Substitutions in a minibinder against a putative short chain oxidoreductase

The target is a putative short chain oxidoreductase (CsgA) from leotiomyceta: MASVLITGTSRGLGLALVEHILTLPSTIIGTIYATTRASSAPEALSELINSSNGRVHHVQLDVTDASSVAAAVHNVNQLSSGRGIDILINNAGRLGENSGKASAMTAADLETTFATNVMGVHRVTAAFLPLLREENSSSVPCTAYKISKAALSMLTVQYAAELASERFTVFEISPGWLQTDLGGEHAHLRPDVGAREVVRIVLEAKPERDNGVFRDICVEGFEGFYTGENPPW

The starting binder is: MFEVLETIETEDKIIKIKRLPFPDGSSFRFTMLFDKETGELLLLIVHLFRADENGDELPPESIMVMKKDPPD

The predicted pose of the binder on its target:
């Protein structure tokens, strides 16, 4: 029976994830740690907590605040009686609470928002790693690189949805796809060869075909609820 | 936070290349293309790189693309 922590569950996708997991047998996921920035759960989440027979626990967590994250780790460690957690879902850190308009896409705003979201994922994942790895689970480390890769995939999905109305196509490319599709040894030769192939793929991209598309998204190690082994999406 | 790598101007476009590093030597590289007259973002490419044990950049492993669609 697994336990899961989900960041950013006050509304939207995070709240929907809590609702959906509660429709699953408790033998699959028996405990949900649902986080919000506020010290008390908003009404919709409180209703789920109260009807869950102790299956859902509210945890205050602001992903932008290191001391808030540390307090959340302590709280979850106590709630789990030192058993830790099995699954971490980083959902908090979209375009912010009141952002998401076209005007928020200036270069400076994009850089700041992207960095804030990525650093939030890094902060939470690093802080919760000891609870996820109470022992050396398969000796596969959770490096800053792997955390950044997961954050990039999260942002690809969110930006594909949020920016479609602004006429953006947002997608992700993996090296294996490039090699198979192009048939050459691009990156081994020179960086400019790789750049030309990326530019070609970008120029050929179509919204109806490519928006929100992922190739070879496979999380071999840790783990996660959203491994590349999820069924056909 | 972001390190400026390069700014390239053409007759009608501005290209900005920046890097966001992480402590393990991994990094994002932002390549941004702007319309020079309007300032509008036309393209963002984000490469994710690992570094080897010597600190040398390995080939990119994931690339996010954000492309402005042409007007109808």
């Amino acid at each position: 029976m697994a336990s899961v922590l989900i960041t950013g569950t006050s509304r939207g996708l995070g709240l929907a994830l809590v609702e959906h997991i509660l429709t699953l047998p408790s033998t699959i996921i028996g405990t949900i740690y649902a986080t919000t920035r506020a010290s008390s759960a908003p009404e919709a989440l409180s209703e789920l907590i109260n009807s869950s027979n102790g299956r859902v626990h509210h945890v205050q967590l602001d992903v932008t605040d290191a001391s808030s994250v540390a307090a959340a780790v302590h709280n979850v460690n106590q709630l789990s009686s030192g058993r830790g957690i099995d699954i971490l879902i980083n959902n908090a850190g979209r375009l912010g609470e009141n952002s998401g308009k076209a005007s928020a896409m200036t270069a400076a705003d994009l850089e700041t928002t992207f960095a804030t979201n990525v650093m939030g994922v890094h902060r939470v994942t690093a802080a919760f790693l000891p609870l996820l790895r109470e022992e050396n689970s398969s000796s596969v480390p959770c490096t800053a690189y792997k955390i950044s890769k997961a954050a990039l995939s999260m942002l690809t999905v969110q930006y594909a949805a949020e920016l479609a109305s602004e006429r953006f196509t947002v997608f992700e490319i993996s090296p294996g796809w490039l090699q198979t599709d192009l048939g050459g040894e691009h990156a081994h030769l020179r960086p400019d060869v790789g750049a030309r192939e990326v530019v070609r793929i970008v120029l050929e991209a179509k919204p109806e075909r490519d928006n929100g598309v992922f190739r070879d998204i496979c999380v071999e190690g840790f783990e996660g609820f959203y491994t590349g082994e999820n069924p056909p999406w | 936070m972001f390190e400026v790598l390069e700014t390239i101007e053409t007759e009608d476009k501005i290209i900005k290349i920046k890097r966001l590093p992480f402590p393990d030597g991994s990094s994002f590289r932002f390549t941004m293309l702007f319309d020079k007259e309007t300032g509008e973002l036309l393209l963002l490419i984000v490469h994710l790189f690992r570094a080897d044990e010597n600190g040398d950049e390995l080939p990119p492993e994931s690339i996010m693309v954000m492309k402005k669609d042409p007007p109808d």

All structures and binding outcomes here are computed predictions, not laboratory measurements.

Does changing E to D at position 61 and K to R at position 68 leave predicted binding unchanged? In the starting binder, our first template, E61 rests against target Y145, while K68 hydrogen-bonds to target E166's backbone and contacts F168 and the like-charged R167. Yes, it is about the same, and the template stays. D61 gains a hydrogen bond to target Y145 and a salt bridge to K149, but R68 keeps only target F168, so gains and losses may cancel.

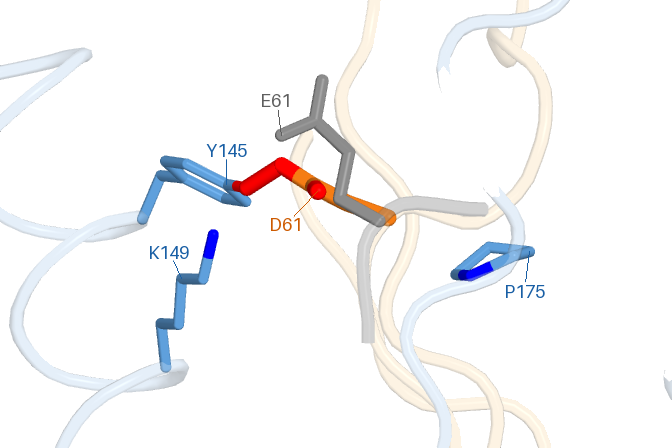
E to D at position 61, with the old side chain gray, the new one orange, and target Y145, K149 and P175 blue. Dashes in these pictures mark polar contacts in a single prediction; the discussion ignores those that don't recur across predictions.

What happens with F to W at position 22 and M to L at position 64? Binder F22 contacts target V118 and H122, and binder M64 contacts target L152, T156 and V170. Predicted binding decreases. The candidate cannot be placed reliably, so no contacts explain the loss.

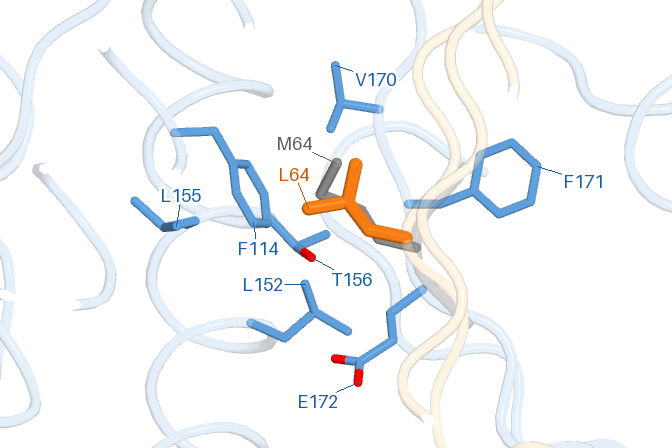
M to L at position 64, near target L152, T156 and V170.

Does F to V at position 2, where the ring lies against target E111, improve predicted binding? No, it is roughly neutral, and the template stays. Valine only grazes target E111 and A115, suggesting that the ring contributes little.

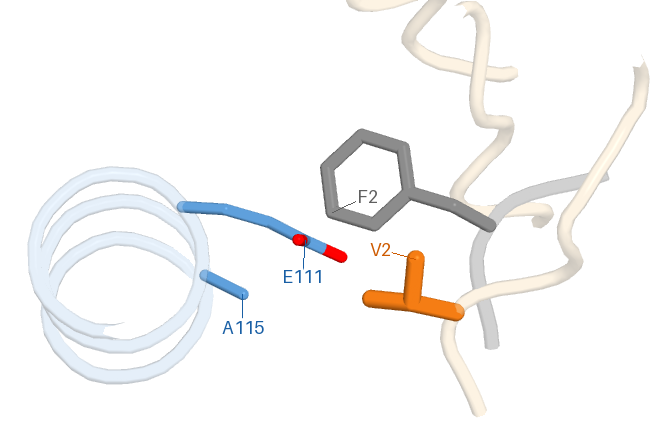
F to V at position 2, near target E111 and A115.

Does E to F at position 61, replacing the glutamate against target Y145, leave binding unchanged? No, predicted binding falls sharply. No dependable pose emerges, but an acidic side chain plausibly suits the nearby positive charge of target K149 better than a bulky nonpolar ring does.

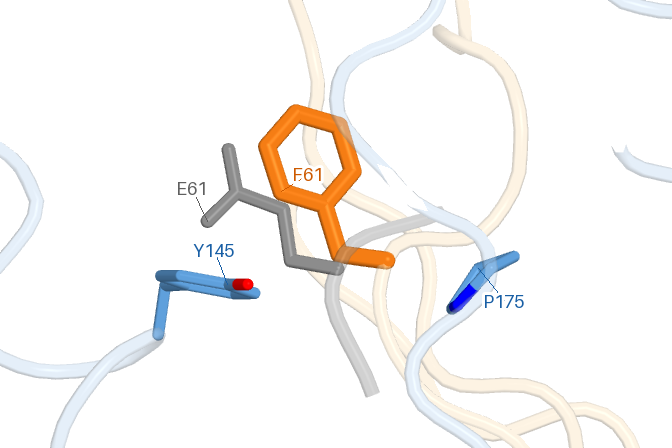
E to F at position 61, near target Y145 and P175.

Suppose a candidate carries M to R at position 1 and L to V at position 44. Binder M1 brushes target A115, and binder L44 leans on target L110. What happens to binding? It is predicted to decrease. The binder's placement is uncertain, and neither substitution can be singled out.

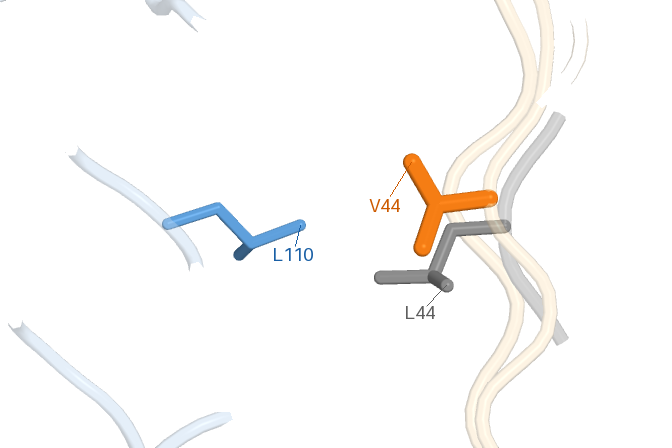
L to V at position 44, near target L110.

Does pairing I to K at position 45 with R to V at position 50 improve binding? Binder I45 skims target V202, and binder R50 lies against target Y145. No, predicted binding is much worse. With no reliable pose, the cause remains open, though a new charge in place of a hydrophobic strand residue could be disruptive.

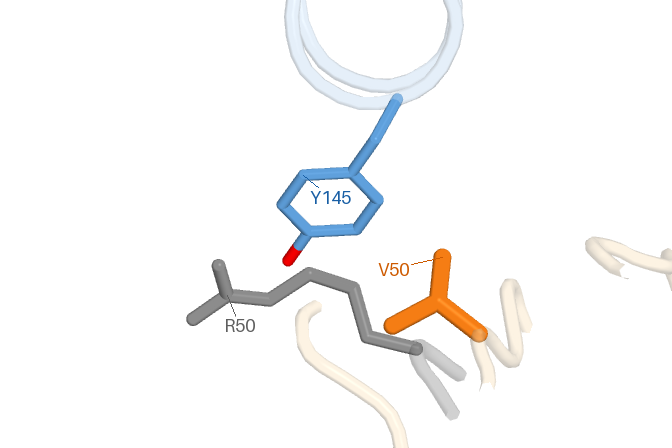
R to V at position 50, near target Y145.

Is binding unchanged by F to P at position 49 and R to Y at position 50? Both original residues meet target Y145, F49 only lightly. No, predicted binding drops steeply, and the pose is unresolved. Proline lacks the backbone hydrogen used in strand pairing and may damage the binder's sheet, although tyrosine could also contribute.

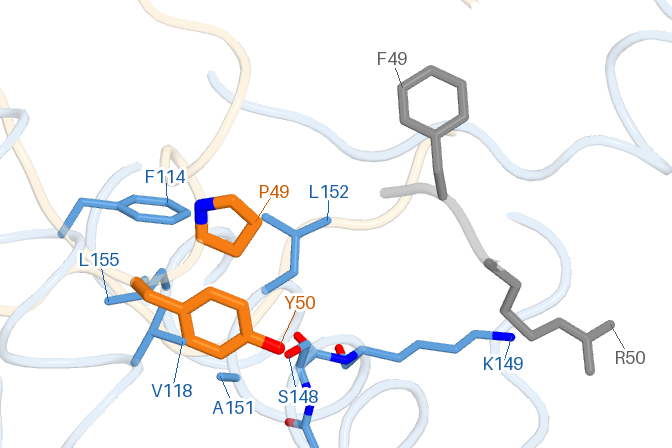
F to P at position 49 and R to Y at position 50, overlaid on the template's pose, with target residues including F114, S148, K149 and L152.

What follows from F to Y at position 28 and R to K at position 50? Binder F28 sits among target F114, V118, S148 and L152, while binder R50 contacts target Y145. Predicted binding increases, and this candidate becomes the template. Y28 keeps the ring's contacts and adds a hydrogen bond to target S148's backbone, while K50 still meets target Y145. The added hydroxyl may anchor the ring, but the two substitutions are not tested separately.

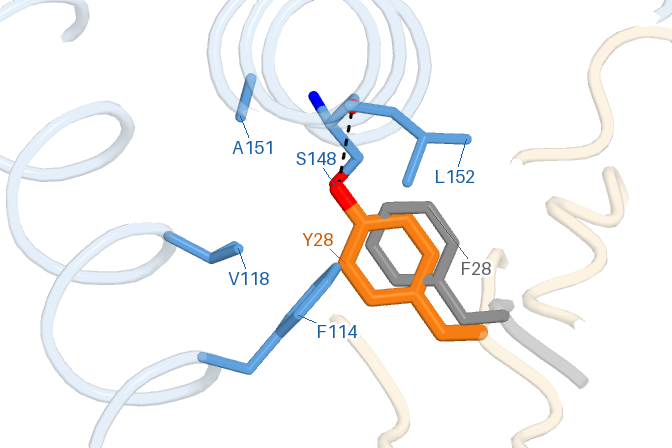
F to Y at position 28, near target F114, V118, S148 and L152.

Does L to R at position 44 with K to R at position 67 improve binding? Binder L44 contacts target L110, and binder K67 hydrogen-bonds to the target backbone at T169, V202 and L203. No, predicted binding worsens. R44 still meets target L110 and bonds to its backbone, while R67 trades its bond to target L203 for one to A205. Placing a charge beside a leucine may cost more than the extra bond repays.

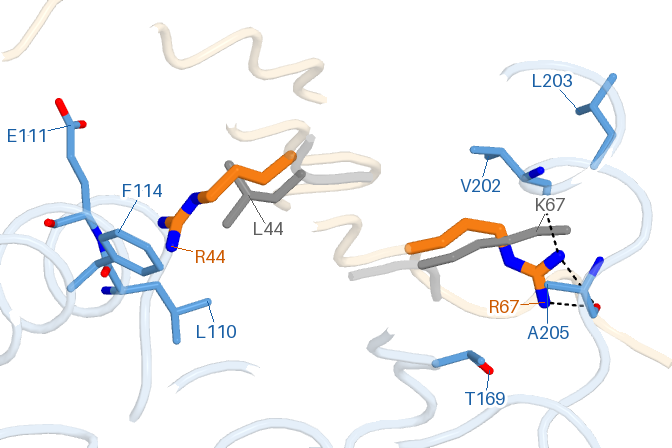
L to R at position 44 and K to R at position 67, near target L110, T169, V202 and A205.

Does K to S at position 18, replacing a lysine salt-bridged to target E111, leave binding unchanged? No, predicted binding goes up, and the substitution joins the template. S18 hydrogen-bonds to target E111, and binder F30, M32 and F34 gain contacts with target E111, A107 and L110, respectively. The smaller side chain may let the neighboring strand settle against this target helix.

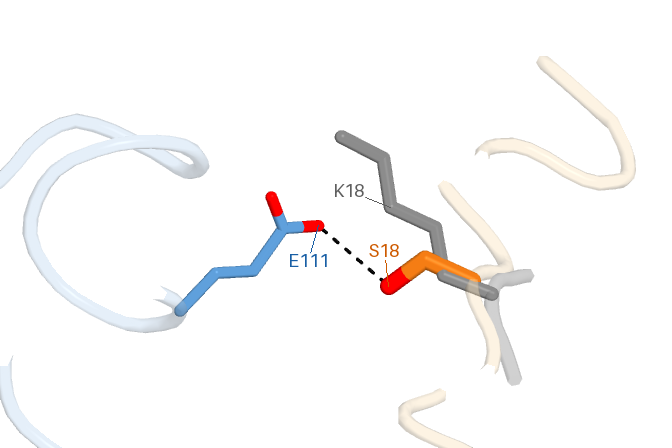
K to S at position 18, near target E111.

Now take H to E at position 47 and E to D at position 61. Binder H47 has no lasting target contact, and binder E61 hydrogen-bonds to target Y145. What happens? Predicted binding increases, and both substitutions enter the template. D61 keeps that bond, presses against target Y145 and forms a salt bridge with K149, while E47 makes no steady contact. The shorter acid may fit better, but it gives no net gain in the first candidate, so its partner substitution or the template probably matters too.

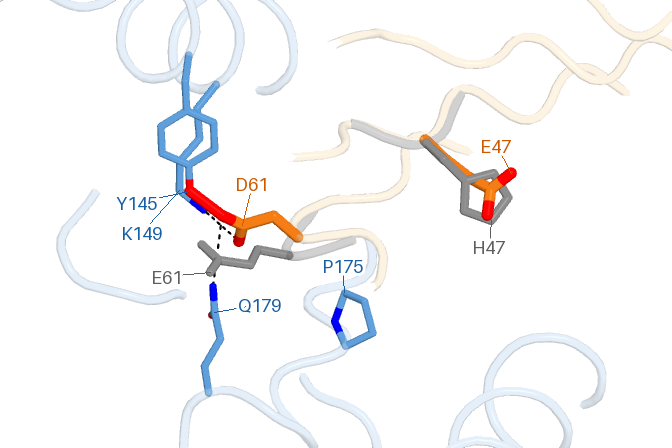
H to E at position 47 and E to D at position 61, with target Y145, K149, P175 and Q179.

Does K to F at position 16 with P to A at position 60 improve binding? Binder K16 contacts target A107 and salt-bridges to E111, while binder P60 grazes target P175. No, the prediction is roughly neutral, and the template stays. F16 keeps target A107, and A60 still grazes target P175. The salt bridge seems dispensable, or its loss is offset.

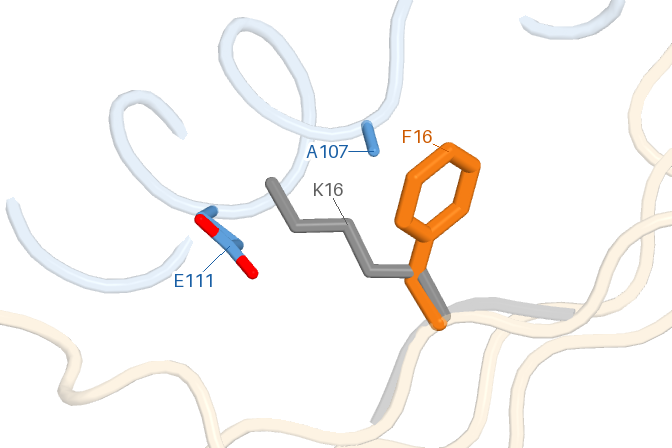
K to F at position 16, near target A107 and E111.

Do L to K at position 43 and D to E at position 72 leave binding unchanged? Binder L43 rests on target V202, and binder D72 salt-bridges to target R167. No, predicted binding falls sharply. Each new residue scarcely reaches its partner. Lysine probably suits the nonpolar valine poorly, and the longer acid may misplace its charge, but either loss could dominate.

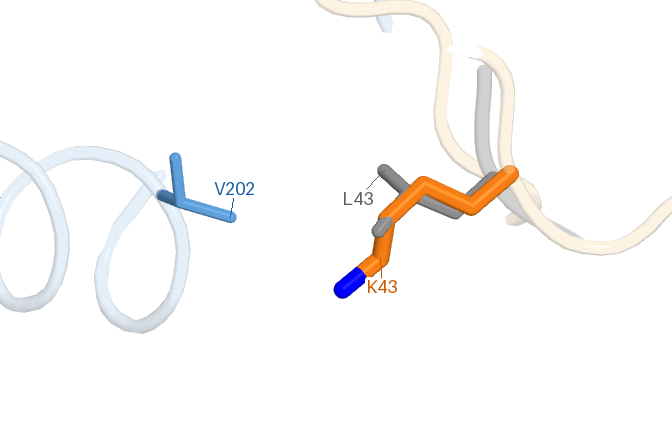
L to K at position 43, near target V202.

What happens with Y to S at position 28, where tyrosine nestles among target F114, V118 and L152 and bonds to S148's backbone? Predicted binding decreases greatly. Serine retains only target F114, and binder F22 loses target H122 and A144. A hydroxyl without the ring apparently neither fills the site nor reaches that backbone.

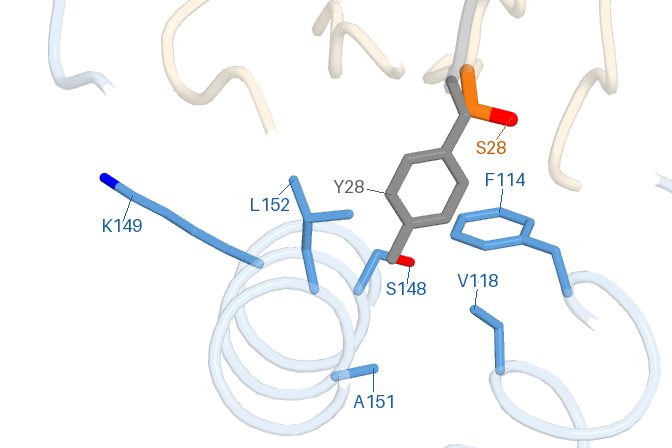
Y to S at position 28, near target F114, V118, S148 and L152.

Does K to E at position 16 with Y to L at position 28 improve binding? Binder K16 meets target A107 and E111, and binder Y28 spans target F114, V118, S148 and L152. No, predicted binding is worse. E16 brings a like charge near target E111, and L28 keeps only target V118. Repulsion and lost packing may both contribute.

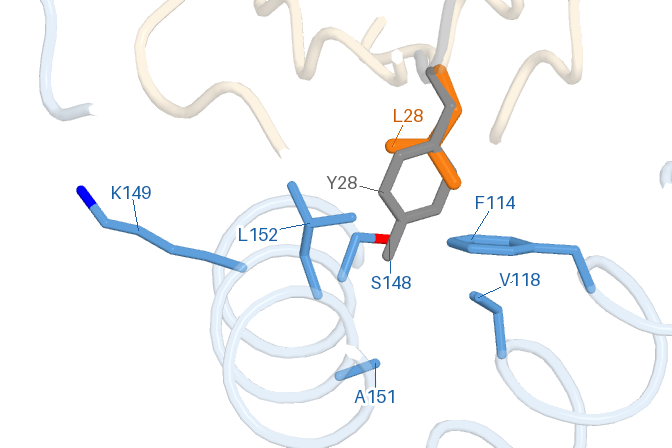
Y to L at position 28, near target F114, V118, S148 and L152.

The best design carries K to S at position 18, F to Y at position 28, H to E at position 47, R to K at position 50 and E to D at position 61. It has a confidently modelled interface and is predicted to bind far better than the start.

Its sequence is: MFEVLETIETEDKIIKISRLPFPDGSSYRFTMLFDKETGELLLLIVELFKADENGDELPPDSIMVMKKDPPD

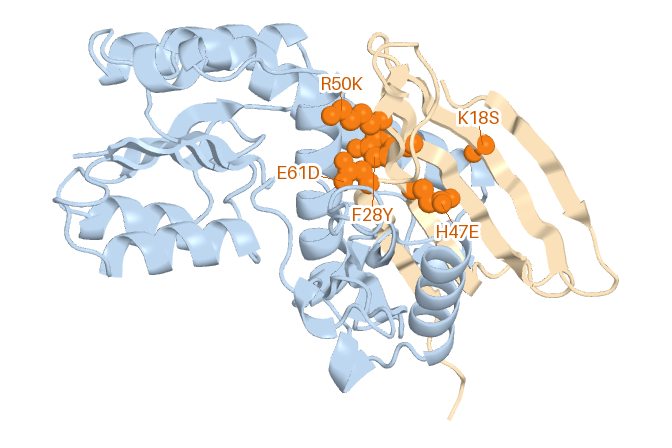
The final complex, with the target pale blue, the binder pale orange and the substituted side chains as orange spheres.

The predictions favor an aromatic residue at binder position 28, where tyrosine both packs between target helices and bonds to S148. They also favor a small polar serine at position 18, facing target E111, and an acid at position 61, beside target Y145 and K149. In the model, hydrophobic binder residues at positions 22, 30, 32, 34, 46 and 48 cover the helices, while positions 63, 65, 67 and 69 pair backbone to backbone with target I173, F171, T169 and R167.

The clearest things to avoid are serine at binder position 28 and phenylalanine at position 61. Less certainly, because these substitutions come in pairs, the predictions disfavor positive charges at positions 43 to 45, proline within the strand at position 49, and an acid at position 16 beside target E111.